Scientist: The target is the cytoplasmic chaperone TorD from Gammaproteobacteria: MTREEALNTAVKIVGGQTALANALSVKTGRGIRQQHIWNWLNRDGGLPAAYAPLVQSLCEEYGGSISCHDLCPEFYPMGASEPVSAN

The starting nanobody, numbered sequentially along its chain: QVQLVESGGGLVQAGGSLRLSCAASGRTDNILAAGWFRQAPGKEREFVAVVPLVIDRTDYAHSVKGRFTISRDNAKNTVYLQMNSLKPEDTAVYYCAVEGGLDDGGYITYWGQGTQVTVSS

This is the structural model for those sequences.
């Protein structure tokens, strides 16, 4: 799965590019707009690593599954970014 | 354009500590995230730690969690990696990386030159 396919999967899970942008804006306090999501998908090669943990968590809230590794494999090797819950 | 300068590497005995610094200069007004990666001889570059600047959260590679701490000083545009309880397998060149945001919502990843960390037994 490419980074772009992973981001598009996350977009589908959350309910659209505008929905994802709004959810990220709420979580970060930044003005993230649908155009940012579109640029990431179509021009920039995928999601910035900065947002990968949030997108993973958002997808889990919607009952979906997309990992930080799927979204940004260079920054998050397989299994690397999973939070280690308190023992 | 963002320039990154790493420092603080060196030789240390197992069990010891080092603190790496990554000073950012240039267009630092829209940094999205900073992180540390490392590459040991004969291995691929691996993730060590990341601090997204858009949220108050840090993430670590499993192999360093509990021993390494990433932090930042926004006034100095500097990111730190505190490395405690060092092991020989931590020996690597450590690279700072920064995601710099663009005005159109895009981003570019910038990399430092690397600083050598060698942990002897």
């Amino acid at each position: 799965m490419t980074r772009e396919e992973a981001l598009n999967t996350a977009v589908k899970i959350v309910g659209g590019q505008t929905a994802l942008a709004n959810a990220l804006s709420v979580k970060t306090g930044r003005g993230i707009r649908q155009q940012h999501i579109w640029n990431w998908l179509n021009r920039d090669g995928g999601l910035p690593a900065a947002y990968a943990p949030l997108v993973q968590s958002l997808c889990e809230e919607y009952g979906g599954s997309i990992s930080c590794h799927d979204l940004c494999p260079e920054f998050y090797p397989m299994g690397a970014s999973e939070p280690v819950s308190a023992n | 354009q963002v320039q990154l300068v790493e420092s603080g590497g060196g030789l240390v005995q197992a069990g010891g500590s080092l603190r790496l610094s990554c000073a950012a200069s240039g267009r630092t007004d829209n940094i999205l995230a900073a992180g540390w990666f490392r590459q040991a001889p004969g291995k691929e570059r691996e993730f060590v730690a990341v601090v997204p600047l858009v949220i108050d959260r840090t993430d670590y590679a499993h192999s360093v969690k509990g021993r390494f701490t990433i932090s930042r000083d926004n006034a100095k545009n500097t990111v730190y990696l505190q490395m405690n309880s060092l092991k020989p397998e931590d020996t690597a060149v450590y690279y700072c990386a920064v995601e710099g945001g663009l005005d159109d919502g895009g981003y570019i990843t910038y990399w430092g030159q690397g600083t050598q960390v060698t942990v002897s037994s």

All structures and outcomes here are computed, so real binding may differ.

The first mutant is A33R, in CDR1, where alanine touches target A50. What is the predicted effect on binding?

Colleague: Decline, and a large one. No reliable complex emerges, perhaps because arginine is too long for this spot.

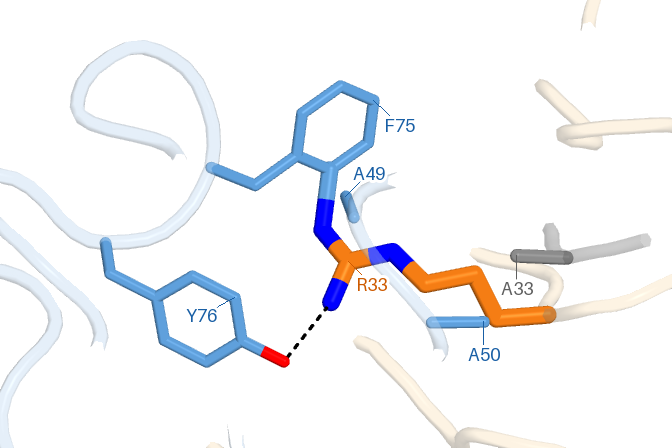
A33R near target A49, A50, F75 and Y76, with the old side chain gray, the new one orange and target residues blue. Throughout, dashed lines are the polar contacts of just the one model drawn; the text counts only contacts that most of the models share.

Scientist: In CDR2, V54 touches target R30, A50 and Y51, and I55 touches target L54. Can V54L with I55V out-bind the running best?

Colleague: No, it roughly ties in the prediction. These similar hydrophobic side chains keep the same partners, though binder L32 leaves target P48.

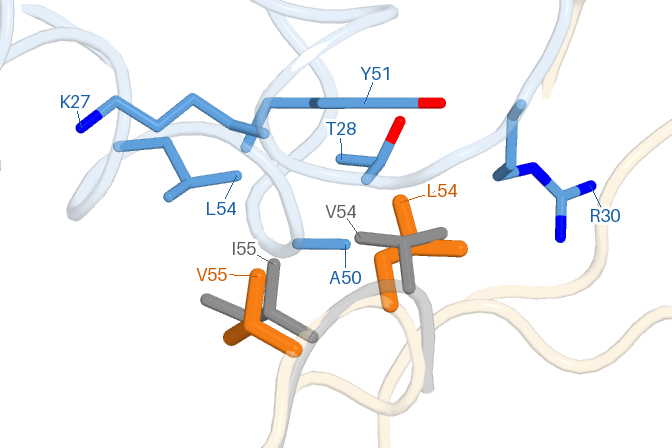
V54L and I55V near target R30, A50, Y51 and L54.

Scientist: In CDR3, G105's backbone hydrogen-bonds to target W40. Would you estimate that G105Y strengthens, weakens or preserves binding?

Colleague: Strengthens it greatly, by this estimate, making this the running best. Tyrosine hydrogen-bonds to target R33 and lies against Q35 and H36, probably covering surface that glycine cannot reach.

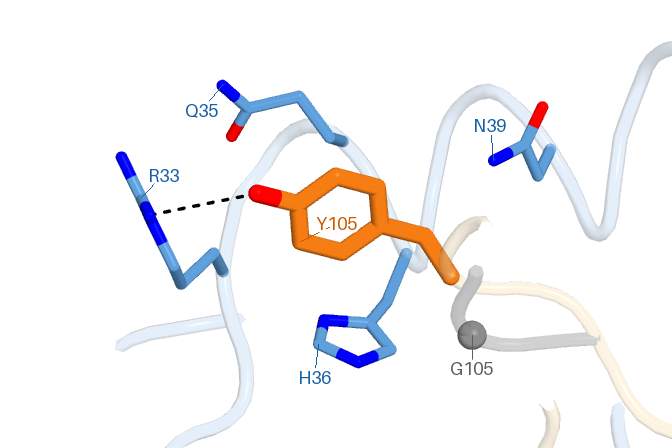
G105Y near target R33, Q35 and H36.

Scientist: V54 now touches target T28, R30, A50 and Y51, while G106 grazes N39 and D44. What is the prediction for V54Y with G106Y?

Colleague: Decline, a steep one. Y54 hydrogen-bonds to target R30 but leaves A50. Y106 meets target R43, which loses its salt bridge to binder D104. Either ring could be too bulky.

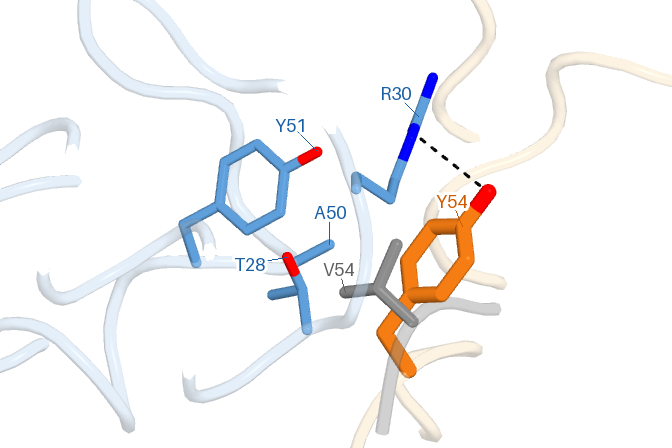
V54Y near target T28, R30, A50 and Y51.

Scientist: P52, in CDR2, rests against target A50. Can P52Q beat the running best?

Colleague: No, it is predicted to fall short. Glutamine hydrogen-bonds to target Y76 and the backbone of A49 and A50, but binder V50 loses Y76. Burying a polar amide may cost more than those bonds repay.

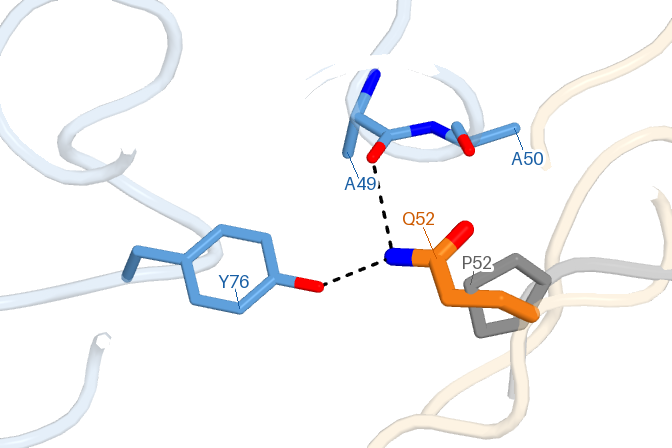
P52Q near target A49, A50 and Y76.

Scientist: D59, also in CDR2, touches target Y76. What is your estimate for D59L?

Colleague: It weakens binding, by this estimate. Leucine keeps target Y76 and adds P83 and V84, but CDR3's contacts rearrange, with binder D104 losing N39 and R43. That shift may outweigh the added packing.

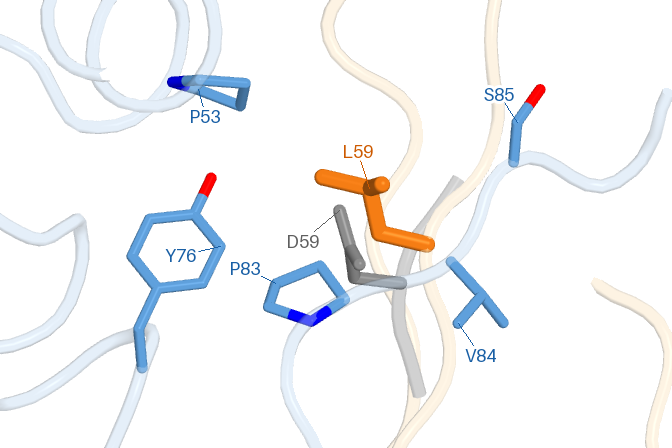
D59L near target Y76, P83 and V84.

Scientist: Take D59N with G106S, where aspartate touches target Y76 and glycine skims N39 and D44. The predicted effect?

Colleague: Improvement, so both join the running best. N59 keeps target Y76 and hydrogen-bonds to F75's backbone, while S106 hydrogen-bonds to N39 and D44. Both seem to suit their polar partners, but the credit cannot be divided.

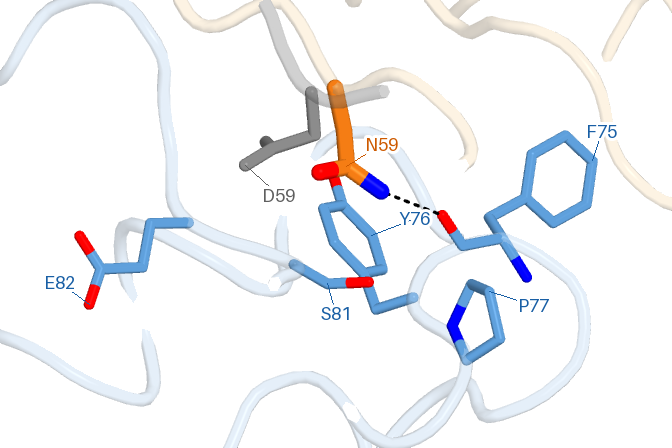
D59N near target F75, Y76 and P77.

Scientist: D56, in CDR2, has no lasting target contact. Can D56G outdo the running best?

Colleague: No, it falls far short in the prediction. Glycine makes no steady contact either, yet binder I55 loses target P53, and D104 loses N39 and R43. Glycine may loosen the loop, though the contacts do not establish that.

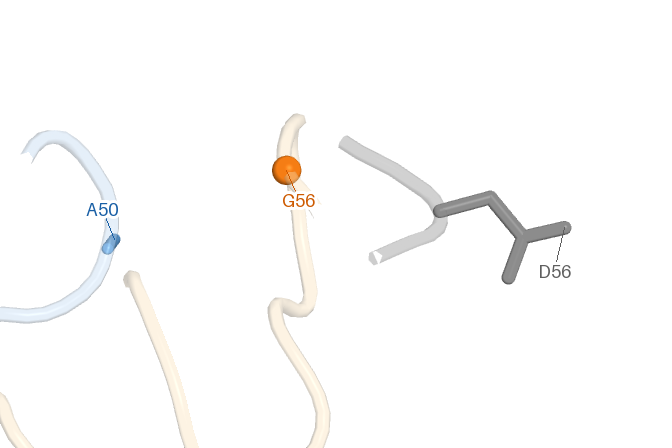
D56G near target A50, with the old binder laid onto the new pose.

Scientist: Y105 lies against target R33, Q35 and H36. Does reverting it with Y105G strengthen, weaken or preserve predicted binding?

Colleague: Roughly preserves it, and the running best keeps tyrosine. Glycine regains its backbone bond to target W40. The ring's earlier advantage may matter less with N59 and S106 present.

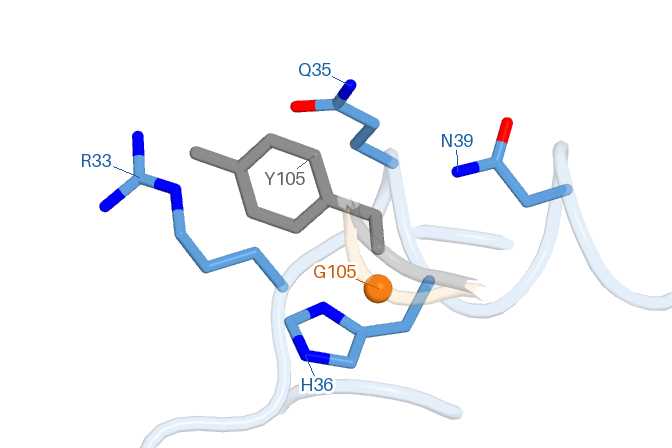
Y105G near target R33, Q35 and H36.

Scientist: Y107, in CDR3, nestles among target W40, D44, G46, L47 and P48, hydrogen-bonding to R3, D44 and nearby backbone. A verdict on the prediction on Y107Q?

Colleague: Decline, and it is severe. Glutamine hydrogen-bonds to target W40 and keeps the backbone bond to D44, but the rest goes. This pocket probably needs both the ring and its hydroxyl.

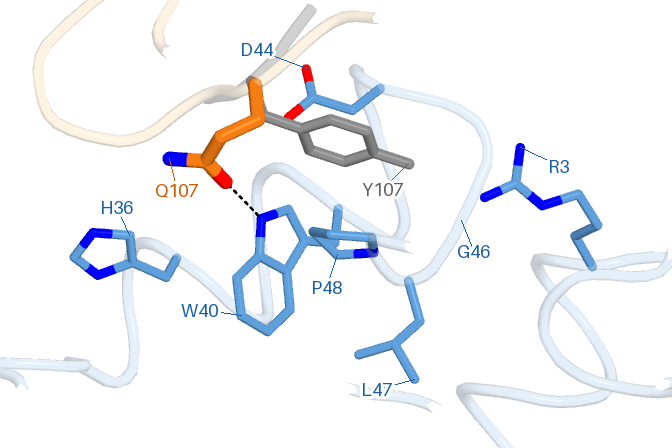
Y107Q near target R3, W40, D44 and P48.

Scientist: In CDR2, V50 touches target F75, and I55 touches P53 and L54. Can V50Y with I55F out-bind the running best?

Colleague: No, it is expected to fall well short. F55 keeps its partners and Y50 adds target A49, A50 and Y76, but binder D104 loses N39 and R43, and Y107 loses R3. The added bulk may displace CDR3, though neither replacement is isolated.

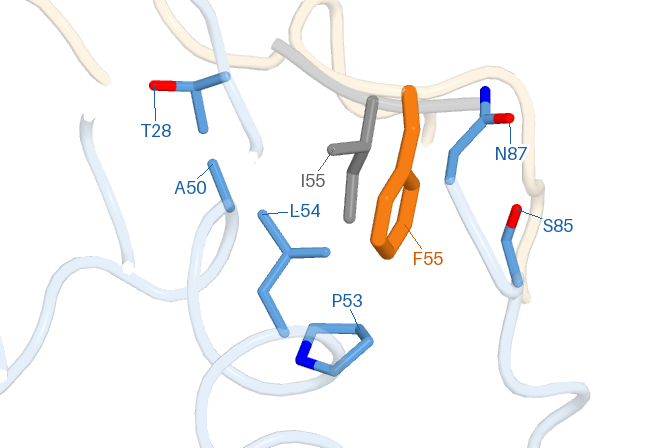
I55F near target P53 and L54.

Scientist: Back to A33, against target A50. What is your best estimate for A33E?

Colleague: Weaker predicted binding. Glutamate reaches target A49 and F75 and hydrogen-bonds to A50's backbone, but likely buries a charge in cramped, nonpolar surroundings.

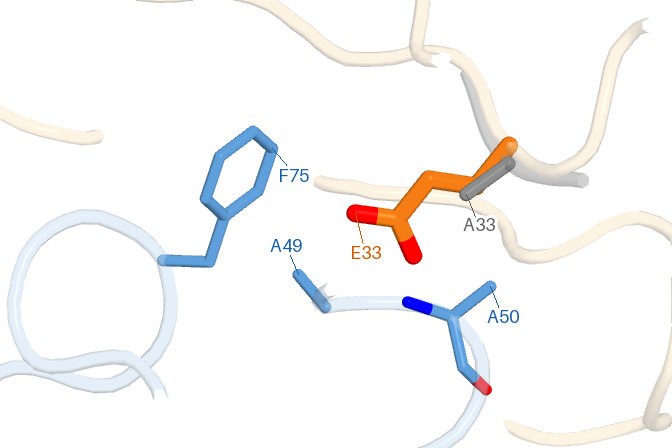
A33E near target A49, A50 and F75.

Scientist: A33 touches target A50, while E99, in CDR3, touches P48 and A49 and hydrogen-bonds to the backbone of A49 and A50. What is expected of A33L with E99Y?

Colleague: Decline, a large one, with no dependable binding arrangement. Crowding at 33, the loss of glutamate's bonds, or both could be responsible.

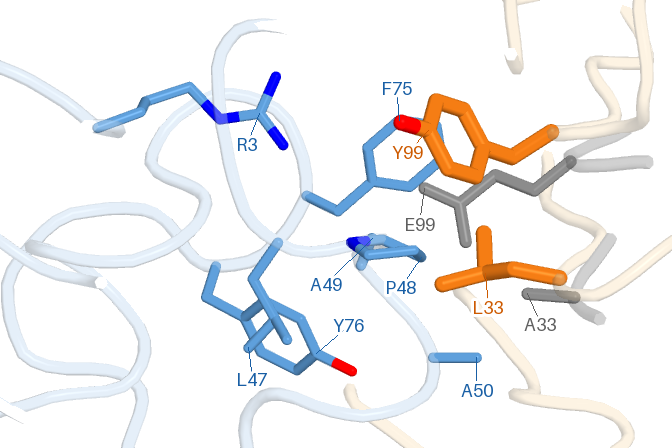
E99Y and A33L near target P48, A49 and A50.

Scientist: E99 holds that same target backbone, and S106 hydrogen-bonds to target N39 and D44. Can E99L with S106Y surpass the running best?

Colleague: No, it is predicted to fall far behind, again without a trustworthy complex. Leucine's side chain cannot hydrogen-bond and tyrosine is much larger than serine, so either might be the cause.

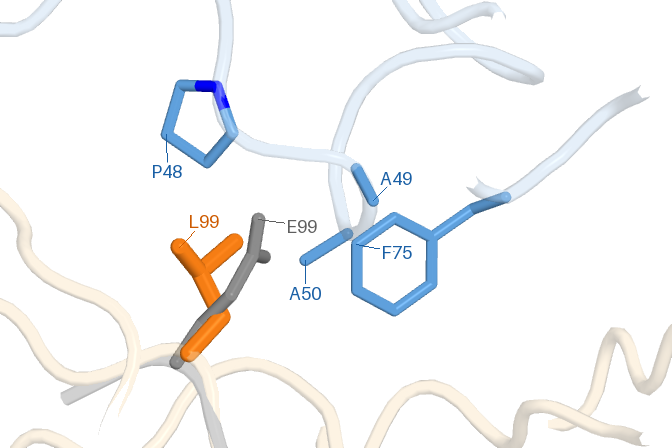
E99L near target P48, A49 and A50, with the mutant laid onto the earlier design's pose.

Scientist: D104 forms a salt bridge with target R43 and a backbone bond to N39, while Y105 covers R33, Q35 and H36. Does D104S with Y105R strengthen, weaken or preserve binding?

Colleague: Weakens it, by this estimate. S104 only brushes target H36. R105 keeps Q35 and H36 but brings positive charge near target R33. Repulsion and the missing salt bridge may both contribute.

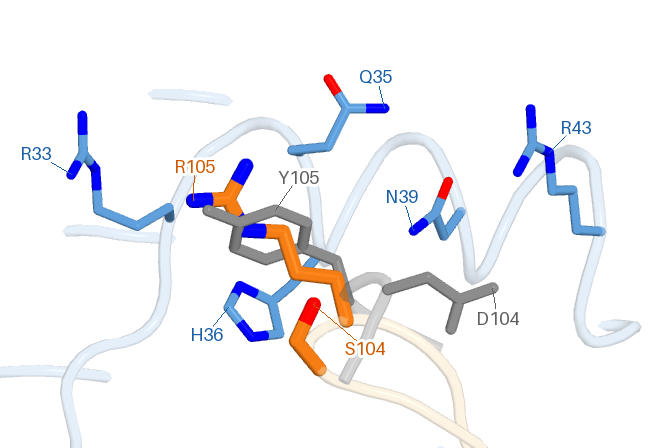
D104S and Y105R near target R33, H36, N39 and R43.

Scientist: D56 makes no steady target contact. What is the predicted effect of D56E?

Colleague: None, or close to it. Glutamate also stays clear of the target. Set beside glycine, this suggests that the negative charge, or simply having a side chain, matters indirectly.

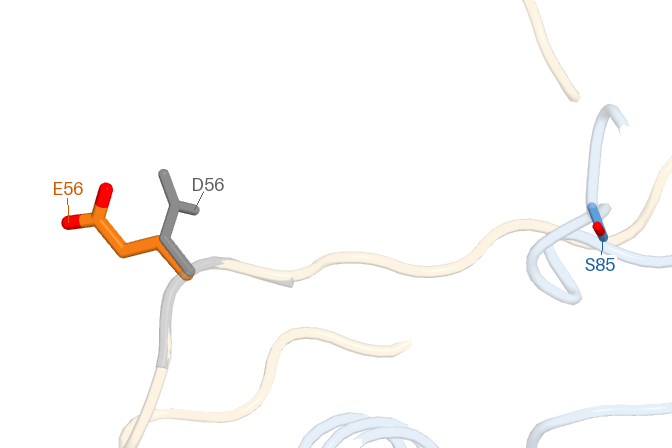
D56E near target S85.

Scientist: L32, in CDR1, touches target P48 and Y51. Can L32D beat the running best?

Colleague: No, it falls short in the model. Aspartate trades those contacts for a salt bridge with target R30, and binder D104 loses its bridge to R43. Hydrophobic packing seems worth more here.

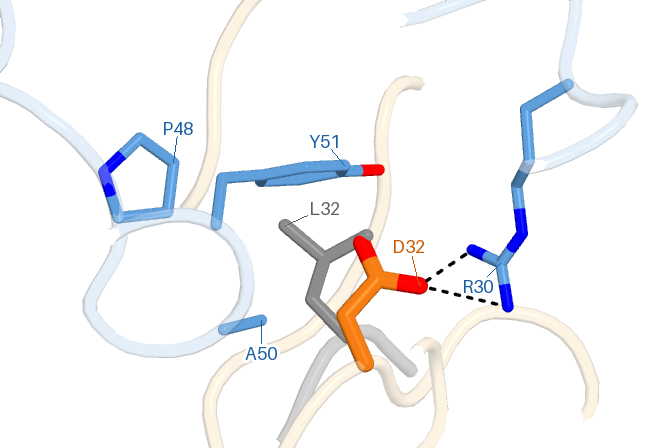
L32D near target R30, P48 and Y51.

Scientist: P52 still rests on target A50. How would you estimate binding changes with P52L?

Colleague: It strengthens, by this estimate, and this becomes the running best. Leucine keeps target A50 and reaches P53, which binder R57 gives up. Unlike glutamine, it offers a wholly nonpolar side chain, which probably suits this patch.

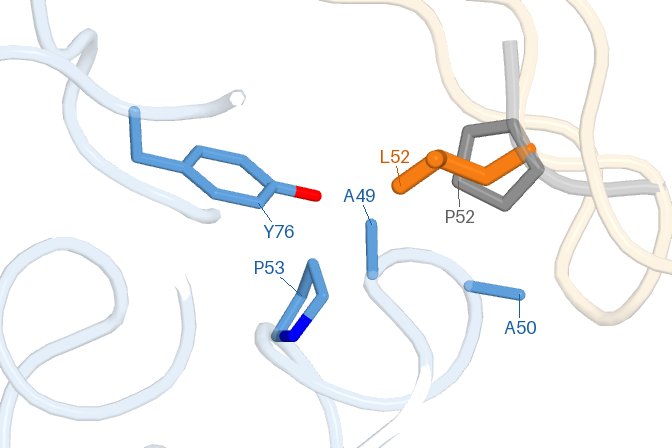
P52L near target A50 and P53.

Scientist: S106 hydrogen-bonds to target N39 and D44. A verdict on the prediction for S106Y alone?

Colleague: Decline, a sharp one. Tyrosine loses those bonds and leans on target R43, while binder A33 loses A50 and D104 loses N39. The ring likely forces the loop aside, consistent with the other mutants carrying Y106.

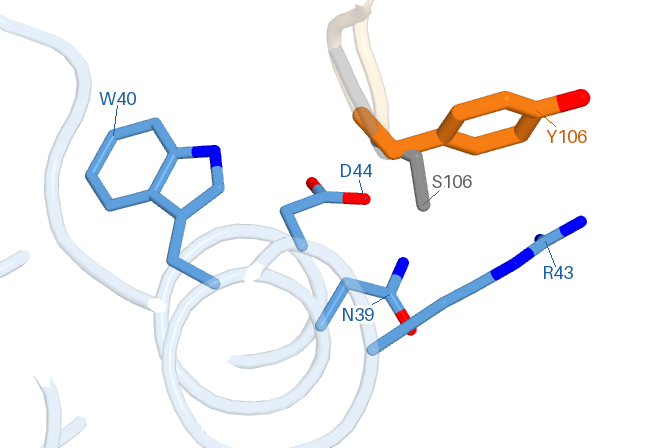
S106Y near target N39, R43 and D44.

Scientist: Which design is best overall?

Colleague: The one carrying P52L, D59N, G105Y and G106S, with a confidently modelled interface and far better predicted binding than the start: QVQLVESGGGLVQAGGSLRLSCAASGRTDNILAAGWFRQAPGKEREFVAVVLLVIDRTNYAHSVKGRFTISRDNAKNTVYLQMNSLKPEDTAVYYCAVEGGLDDYSYITYWGQGTQVTVSS

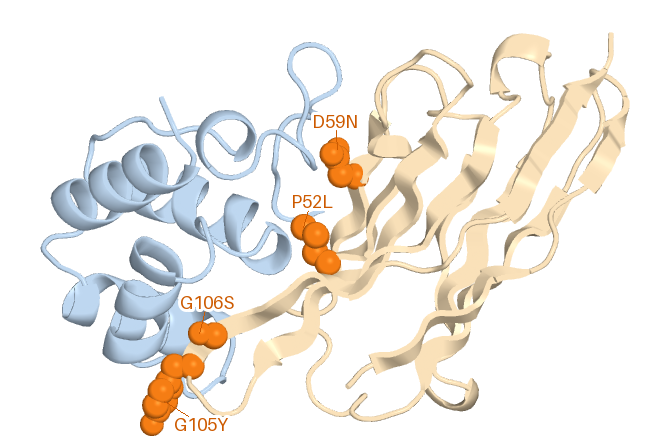
The final complex, with the target pale blue, the binder pale orange and the changed side chains as orange spheres.

Scientist: What does this target want from a binder?

Colleague: Around target P48 to L54, the predictions favor a small alanine at binder position 33, leucine at 32 and 52, and modest aliphatic side chains at 54 and 55. E99 bonds to the backbone there, though it is never replaced alone. Framework F37 and F47, with V50, cover target F75, and N59 bonds to its backbone.

In CDR3, they favor tyrosine at 107, in the pocket by target W40, and a small residue at 106, where serine reaches target N39 and D44. Tyrosine at 105 helps, depending on context. Position 56 does best with an acidic side chain, despite lacking steady contact.

They disfavor long, charged side chains at 33, aspartate at 32, glutamine at 52 or 107, glycine at 56, leucine at 59 and tyrosine at 106. Rings at 50, 54 and 55 and arginine at 105 are also suspect, though they appear only in paired replacements.